Tuning a nanobody against a DUF4387 protein

The target was a DUF4387 domain-containing protein from Aminobacterium.

Target sequence: MKTKNICDLARTVRSKNAGSFMITLEIIFSDRSIYEKVKQSGVVTQEAIARAYDVPTEKVLDFMFFDPGMGIKANIRRSIASGGPSETDVYGCQQYAPLFSLEVPWDE

Starting nanobody, numbered sequentially along the chain: QVQLQESGGGLVQAGGSLRLSCAVSGILSSIAAMYWYRQAPGKQRELVAIIARSGRIVYADSAKGRFTISRDNTKNTVYLQMDNLKPEDTAVYYCNAFKQLEDYWGQGTQVTVSS

This is the structural model for those sequences.
Amino acid sequence: MKTKNICDLARTVRSKNAGSFMITLEIIFSDRSIYEKVKQSGVVTQEAIARAYDVPTEKVLDFMFFDPGMGIKANIRRSIASGGPSETDVYGCQQYAPLFSLEVPWDE
Amino acid sequence: QVQLQESGGGLVQAGGSLRLSCAVSGILSSIAAMYWYRQAPGKQRELVAIIARSGRIVYADSAKGRFTISRDNTKNTVYLQMDNLKPEDTAVYYCNAFKQLEDYWGQGTQVTVSS
């Protein structure tokens, strides 16, 4: 079965800090048929996101499909506050890369 | 805990090339994402390149076409090949590992590009 990576299907894959202990994740599509196919595939789940980030599933909060905006959203709780001396990304915008483990079955 | 050590920096003339290495103390294939950042004096640290555990790669606009991130999981090493270097590439280059929502940083390696 052929697959396509989530980043090739979505218009936007991004992350940002939400307060000191949370990362917000968004996957936003521009094409309704692509969004629905990804949603119906069952590949993007709370558990899949947790595996991508190597965290327990309960750390992935507020997971949802936002149909009007063709988007997938989740929050992840951090054990350590964001913005320490090593944090160089003001919004946590570079922490979306683990989502690139998501491969969606895609024929044709 | 992950420890990172950058190497390969130095002084080079514009148009030249350098290859940076980042040695990782753990199992590289288990780390969700590896990054190169750089920081010029008086500026904020900025993204250069990302390689996700899946092998997917992202470049900042400033690096696209000139820099190549790669990795060797058997040597637990991440590389940044920098070609056609320009004076504005002068910075300390940092390797960063993102594992279990934590960032681990190396001490950086200086790259200086003379005109």

All the structures and binding effects described here came from computation rather than measurement.

The first trial made the mutation D103S in CDR3, where the nanobody's Asp103 hydrogen-bonded to target Gln95. The modelled interface improved, and this design became the incumbent, the one to beat. Serine only grazed Gln95, so the contacts did not explain the gain, though shedding a charge near the target's Glu87 and Asp89 may have helped.

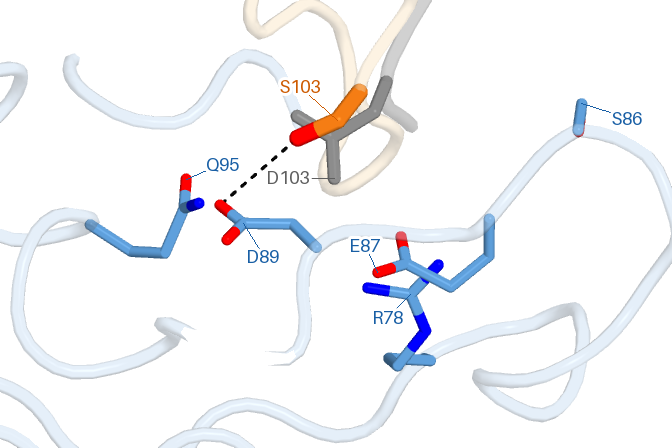
D103S near target Gln95, Glu87 and Asp89, with the old side chain gray, the new one orange and target residues blue. The close-ups each come from a single predicted structure, whose polar contacts are dashed; the description keeps to bonds found in a majority of the models.

Next came I50L in CDR2, at an isoleucine that lightly brushed target Gln94, Tyr96 and Ala97. The predicted effect was neutral, and Ile50 stayed. Leucine rested against Tyr96 and Ala97, suggesting that either hydrophobic isomer could fill this space.

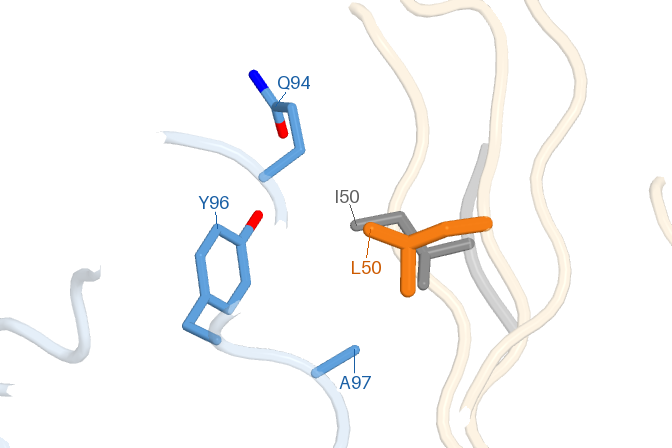
I50L beside target Gln94, Tyr96 and Ala97.

F98L replaced a CDR3 phenylalanine that lay against target Tyr53, Gln95 and Pro98. It was predicted to be tolerated, but did not displace the incumbent. Leucine kept Gln95 and Pro98 but lost Tyr53, while the nanobody's Leu101 let go of target Val55. An aromatic ring appeared dispensable here.

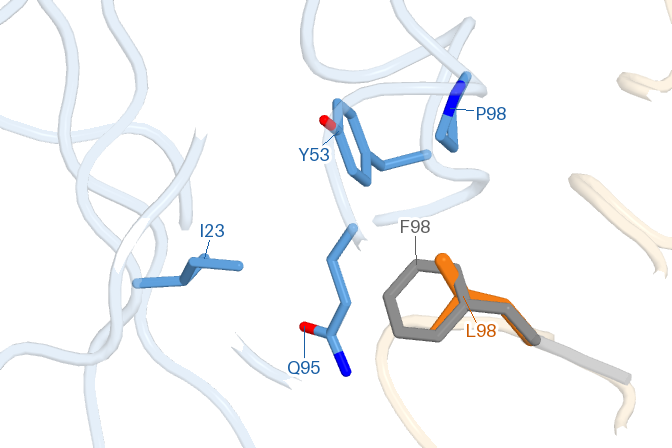
F98L among target Ile23, Tyr53, Gln95 and Pro98.

In CDR2, Arg53 formed a salt bridge with target Asp54 and a hydrogen bond to the backbone of target Ala52. The fourth trial reversed its charge with R53D, and the modelled interface deteriorated sharply. Aspartate found no lasting partner, and new framework bonds to target Gln94 and Tyr91 did not compensate. A short acid probably could neither replace arginine's bonds nor sit comfortably near Asp54.

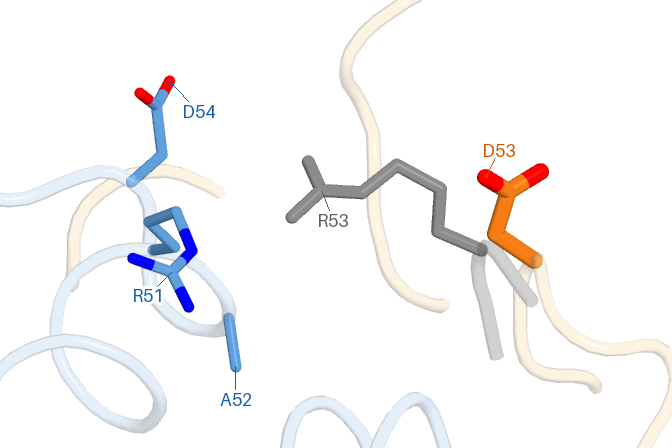
R53D near target Arg51, Ala52 and Asp54.

The fifth trial paired Y35F in CDR1 with S54R in CDR2. Tyr35 had leaned on target Gln94 and hydrogen-bonded to its backbone, while Ser54 had bonded to the backbone of target Phe100. The predicted effect was negative. Phe35 touched target Cys93, Gln94 and Ala97, and Arg54 touched target Ser101, but both backbone bonds were gone. Either missing hydroxyl could have been responsible.

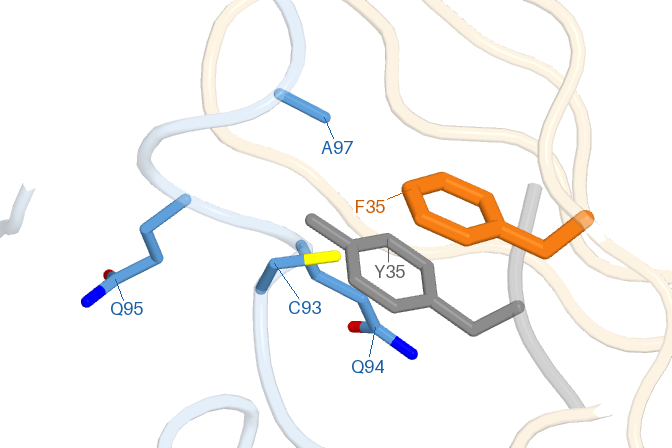
Y35F beside target Cys93, Gln94, Gln95 and Ala97.

Y35I then changed that same tyrosine, the partner of target Gln94, on its own. It was predicted to be severely damaging, and no reliable binding arrangement emerged. A short, branched side chain presumably supplied neither the ring's reach nor its hydrogen bond.

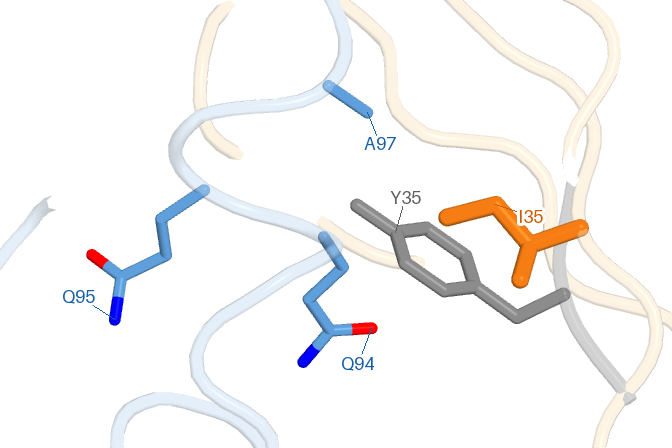
Y35I near target Gln94, Gln95 and Ala97.

With F98W, a larger ring replaced the phenylalanine against target Tyr53, Gln95 and Pro98. The predicted effect was strongly negative, and the nanobody could not be placed with confidence. A space that accepted leucine and phenylalanine may have been too tight for tryptophan.

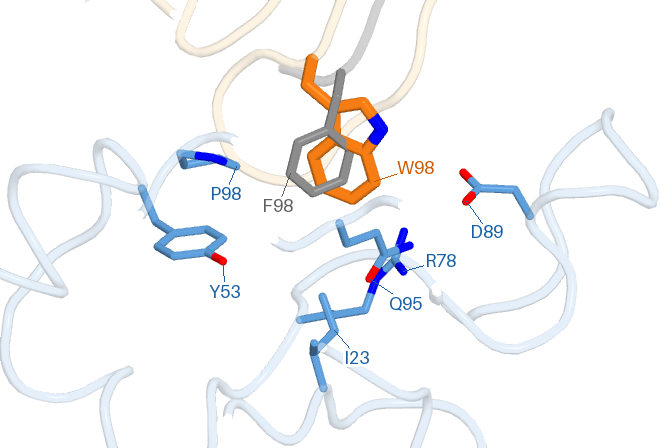
F98W among target Ile23, Tyr53, Gln95 and Pro98.

The eighth trial combined R53F, at the arginine bonded to target Ala52 and Asp54, with L101Q in CDR3. Leu101 had nestled among target Tyr53, Val55, Ile76 and Arg78, its backbone hydrogen-bonding to Arg78. The modelled interface deteriorated badly, leaving the binding geometry uncertain. Losing the salt bridge and putting an amide into a largely hydrophobic pocket were both plausible causes.

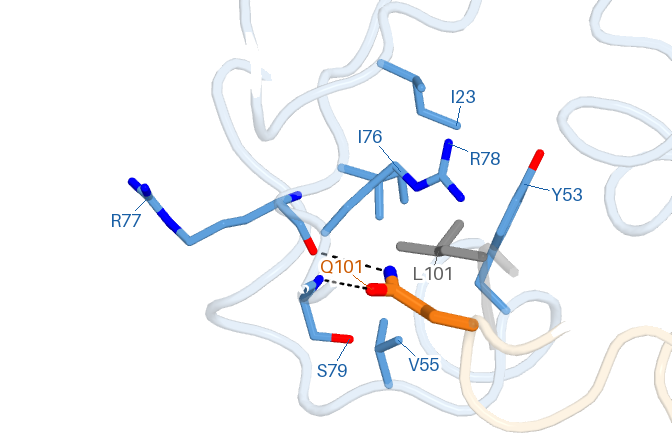
L101Q among target Ile23, Tyr53, Val55, Ile76 and Arg78.

Ala32, in CDR1, sat against target Pro98, and the following trial made it A32R. This was predicted to be highly damaging, with no trustworthy model of the complex. Such a close approach probably left little room for a long, charged side chain.

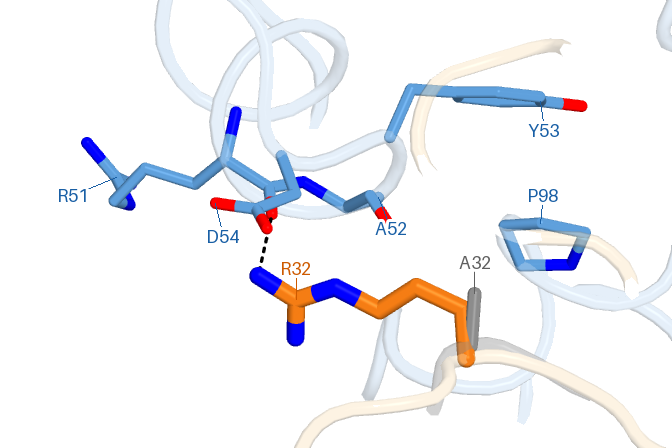
A32R near target Tyr53, Asp54 and Pro98.

Y35K and R56N were tried together. Tyr35 had held target Gln94, and CDR2's Arg56 had lain across target Cys7 and Phe100, forming a salt bridge with target Asp8. The predicted effect was very negative, and the placement became unreliable. Losing the tyrosine might have been enough, given Y35I, but the two mutations were not separated.

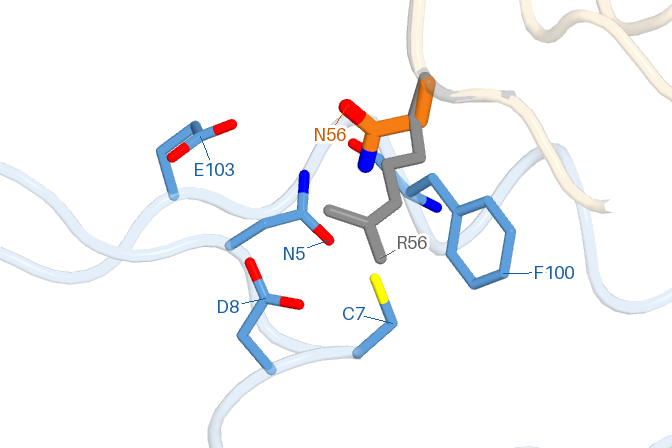
R56N near target Cys7, Asp8 and Phe100, with the variant laid onto the earlier design's pose.

F98S put a small polar residue in place of the ring touching target Tyr53, Gln95 and Pro98. Here the modelled interface deteriorated steeply, and no convincing complex was found. Serine likely left this patch uncovered, pointing to a need for intermediate hydrophobic bulk.

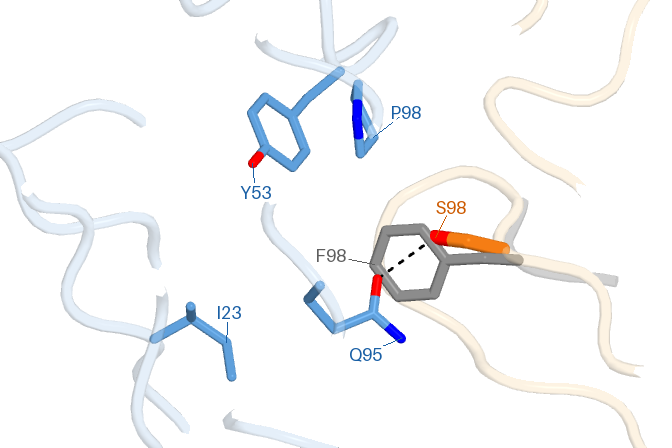
F98S among target Ile23, Tyr53, Gln95 and Pro98.

The twelfth trial joined R56P, at the arginine contacting target Cys7, Asp8 and Phe100, to F98L, at the ring contacting target Tyr53, Gln95 and Pro98. The pair was predicted to be advantageous, and both entered the incumbent. Pro56 still touched Cys7 and Phe100, without the salt bridge, and Leu98 behaved as before. Since F98L alone had been neutral, proline was the likelier contributor, perhaps by stiffening CDR2.

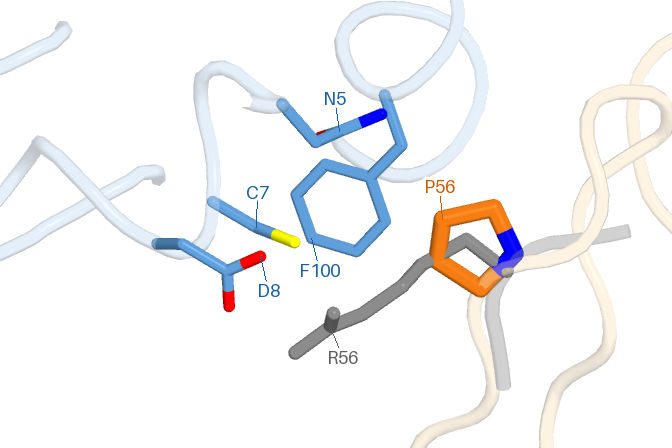
R56P beside target Asn5, Cys7, Asp8 and Phe100.

P56R was then combined with L101M. The proline had met target Cys7 and Phe100, while the leucine had met target Ile23, Tyr53 and Ile76 and bonded through its backbone to Arg78. The predicted effect was negative. Arg56 recovered the salt bridge to target Asp8 and reached Asn5, and Met101 occupied the same pocket without the backbone bond. Greater flexibility at either position may have outweighed the added contacts.

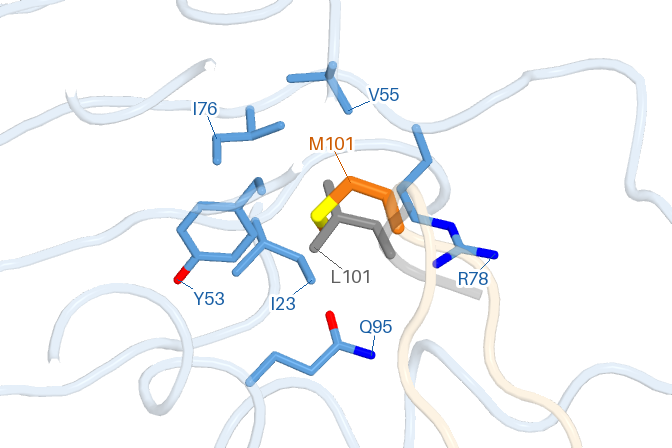
L101M among target Ile23, Tyr53, Ile76 and Arg78.

By now the nanobody's Ser54 hydrogen-bonded to the backbones of target Phe100 and Ser101. Changing it with S54D was predicted to be very damaging, and the complex could no longer be modelled confidently. Aspartate normally cannot donate a side-chain hydrogen bond, and its charge may have been unwelcome beside backbone carbonyls.

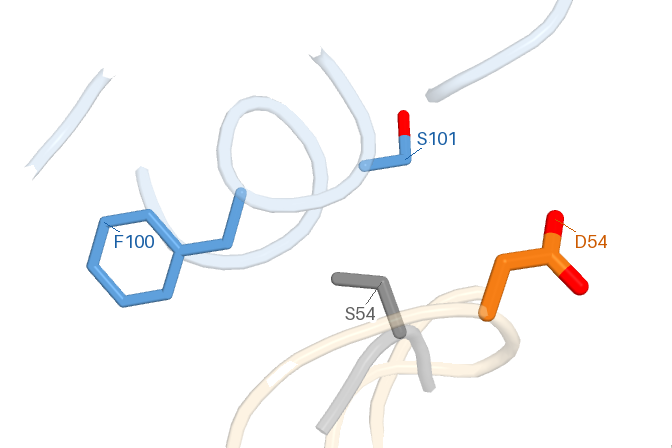
S54D beside target Phe100 and Ser101.

I57T altered a CDR2 residue that had no consistent contact with the target. The modelled interface improved, and the mutation was carried forward. Threonine made no lasting contact either, so the interface offered no direct explanation, although an effect on the loop's shape was possible.

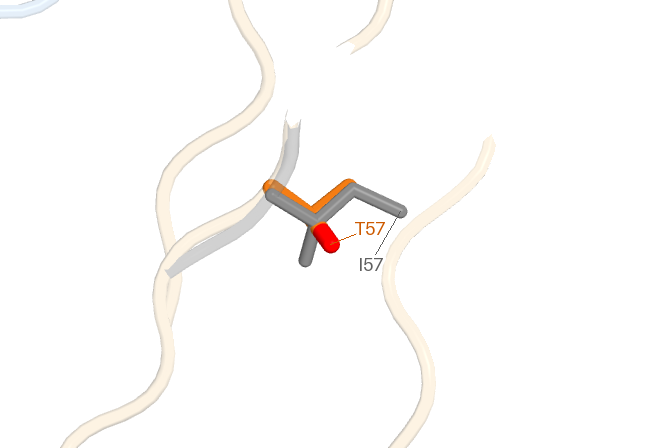
I57T, with no target residue close enough to be drawn.

The sixteenth trial coupled A52G in CDR2 with L98F. The nanobody's Ala52 had pressed against target Ala97 and Phe100, and Leu98 against target Gln95 and Pro98. The predicted effect was markedly negative. Phe98 regained target Tyr53, but Gly52 scarcely reached Ala97 and lost Phe100. Because phenylalanine and leucine had earlier been interchangeable, suspicion fell on the missing methyl group, though it was never tested alone.

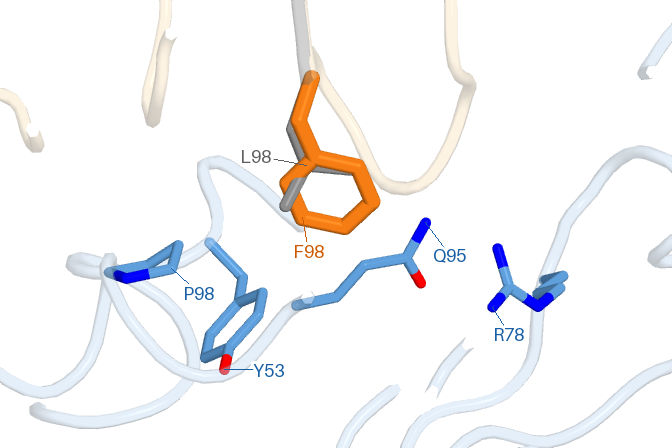
L98F among target Tyr53, Arg78, Gln95 and Pro98.

L101H changed only the leucine lodged against target Ile23, Tyr53 and Ile76 and backbone-bonded to Arg78. It was predicted to be seriously damaging, and yielded no dependable arrangement. A flat, polar ring probably suited this greasy pocket poorly.

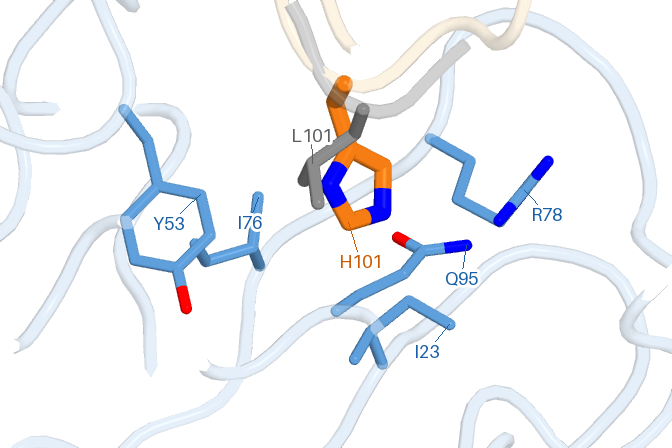
L101H among target Ile23, Tyr53, Ile76 and Arg78.

P56K replaced the proline resting on target Phe100, and the modelled interface deteriorated greatly. Lysine touched target Asn5, Cys7 and Phe100 and formed a salt bridge with Asp8. Yet framework residues Tyr37 and Arg45 lost target Tyr91, and Leu47 lost target Gln94. Giving up proline's rigidity may have shifted the nanobody, at a cost the salt bridge could not repay.

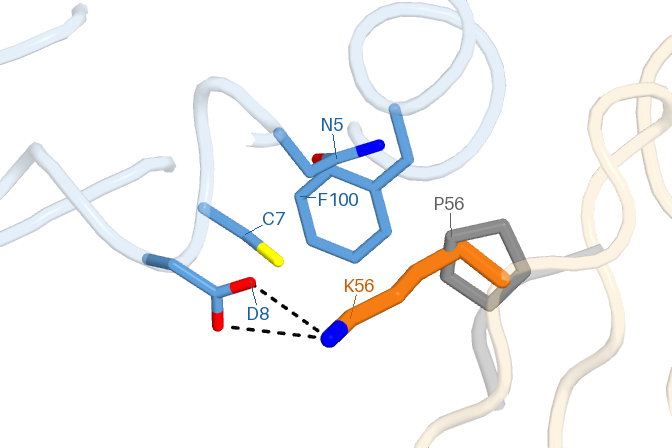
P56K beside target Asn5, Cys7, Asp8 and Phe100.

The best design overall carried R56P, I57T, F98L and D103S. It was predicted to be far better than the start, with a confidently modelled interface in which Ser103 now touched target Thr88 and hydrogen-bonded to Gln95.

Final nanobody: QVQLQESGGGLVQAGGSLRLSCAVSGILSSIAAMYWYRQAPGKQRELVAIIARSGPTVYADSAKGRFTISRDNTKNTVYLQMDNLKPEDTAVYYCNALKQLESYWGQGTQVTVSS

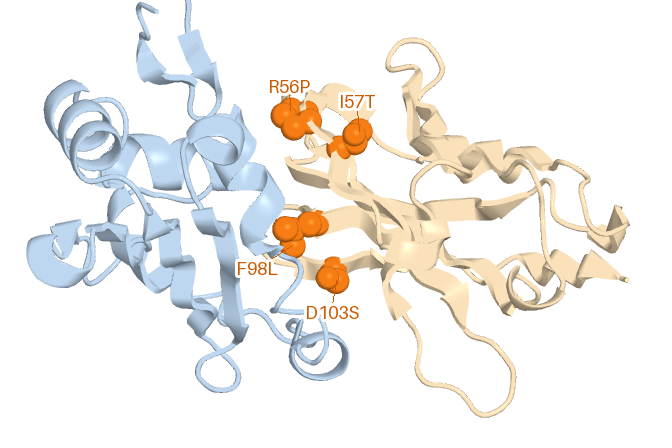
The final complex, with the target pale blue, the nanobody pale orange and side chains differing from the start as orange spheres.

For this target, the predictions favored a close fit along its stretch from Gln94 to Ser101. On the nanobody, that meant small alanines at 32 and 52, a medium-sized hydrophobic residue at 50, and leucine or phenylalanine at 98. Leu101 was preferred for the pocket formed by target Ile23, Tyr53 and Ile76. The favored polar anchors were Tyr35 and Ser54, bonding to the target's backbone, and Arg53, pairing with target Asp54. Proline at 56, threonine at 57 and serine at 103 completed the design.

The predictions argued against acids at nanobody positions 53 and 54, giving up Tyr35, a long charged residue at 32, very large or small polar residues at 98, and polar ones at 101. They also discouraged trading Pro56 for a salt bridge to target Asp8, a reminder that extra contacts did not always make a better modelled interface.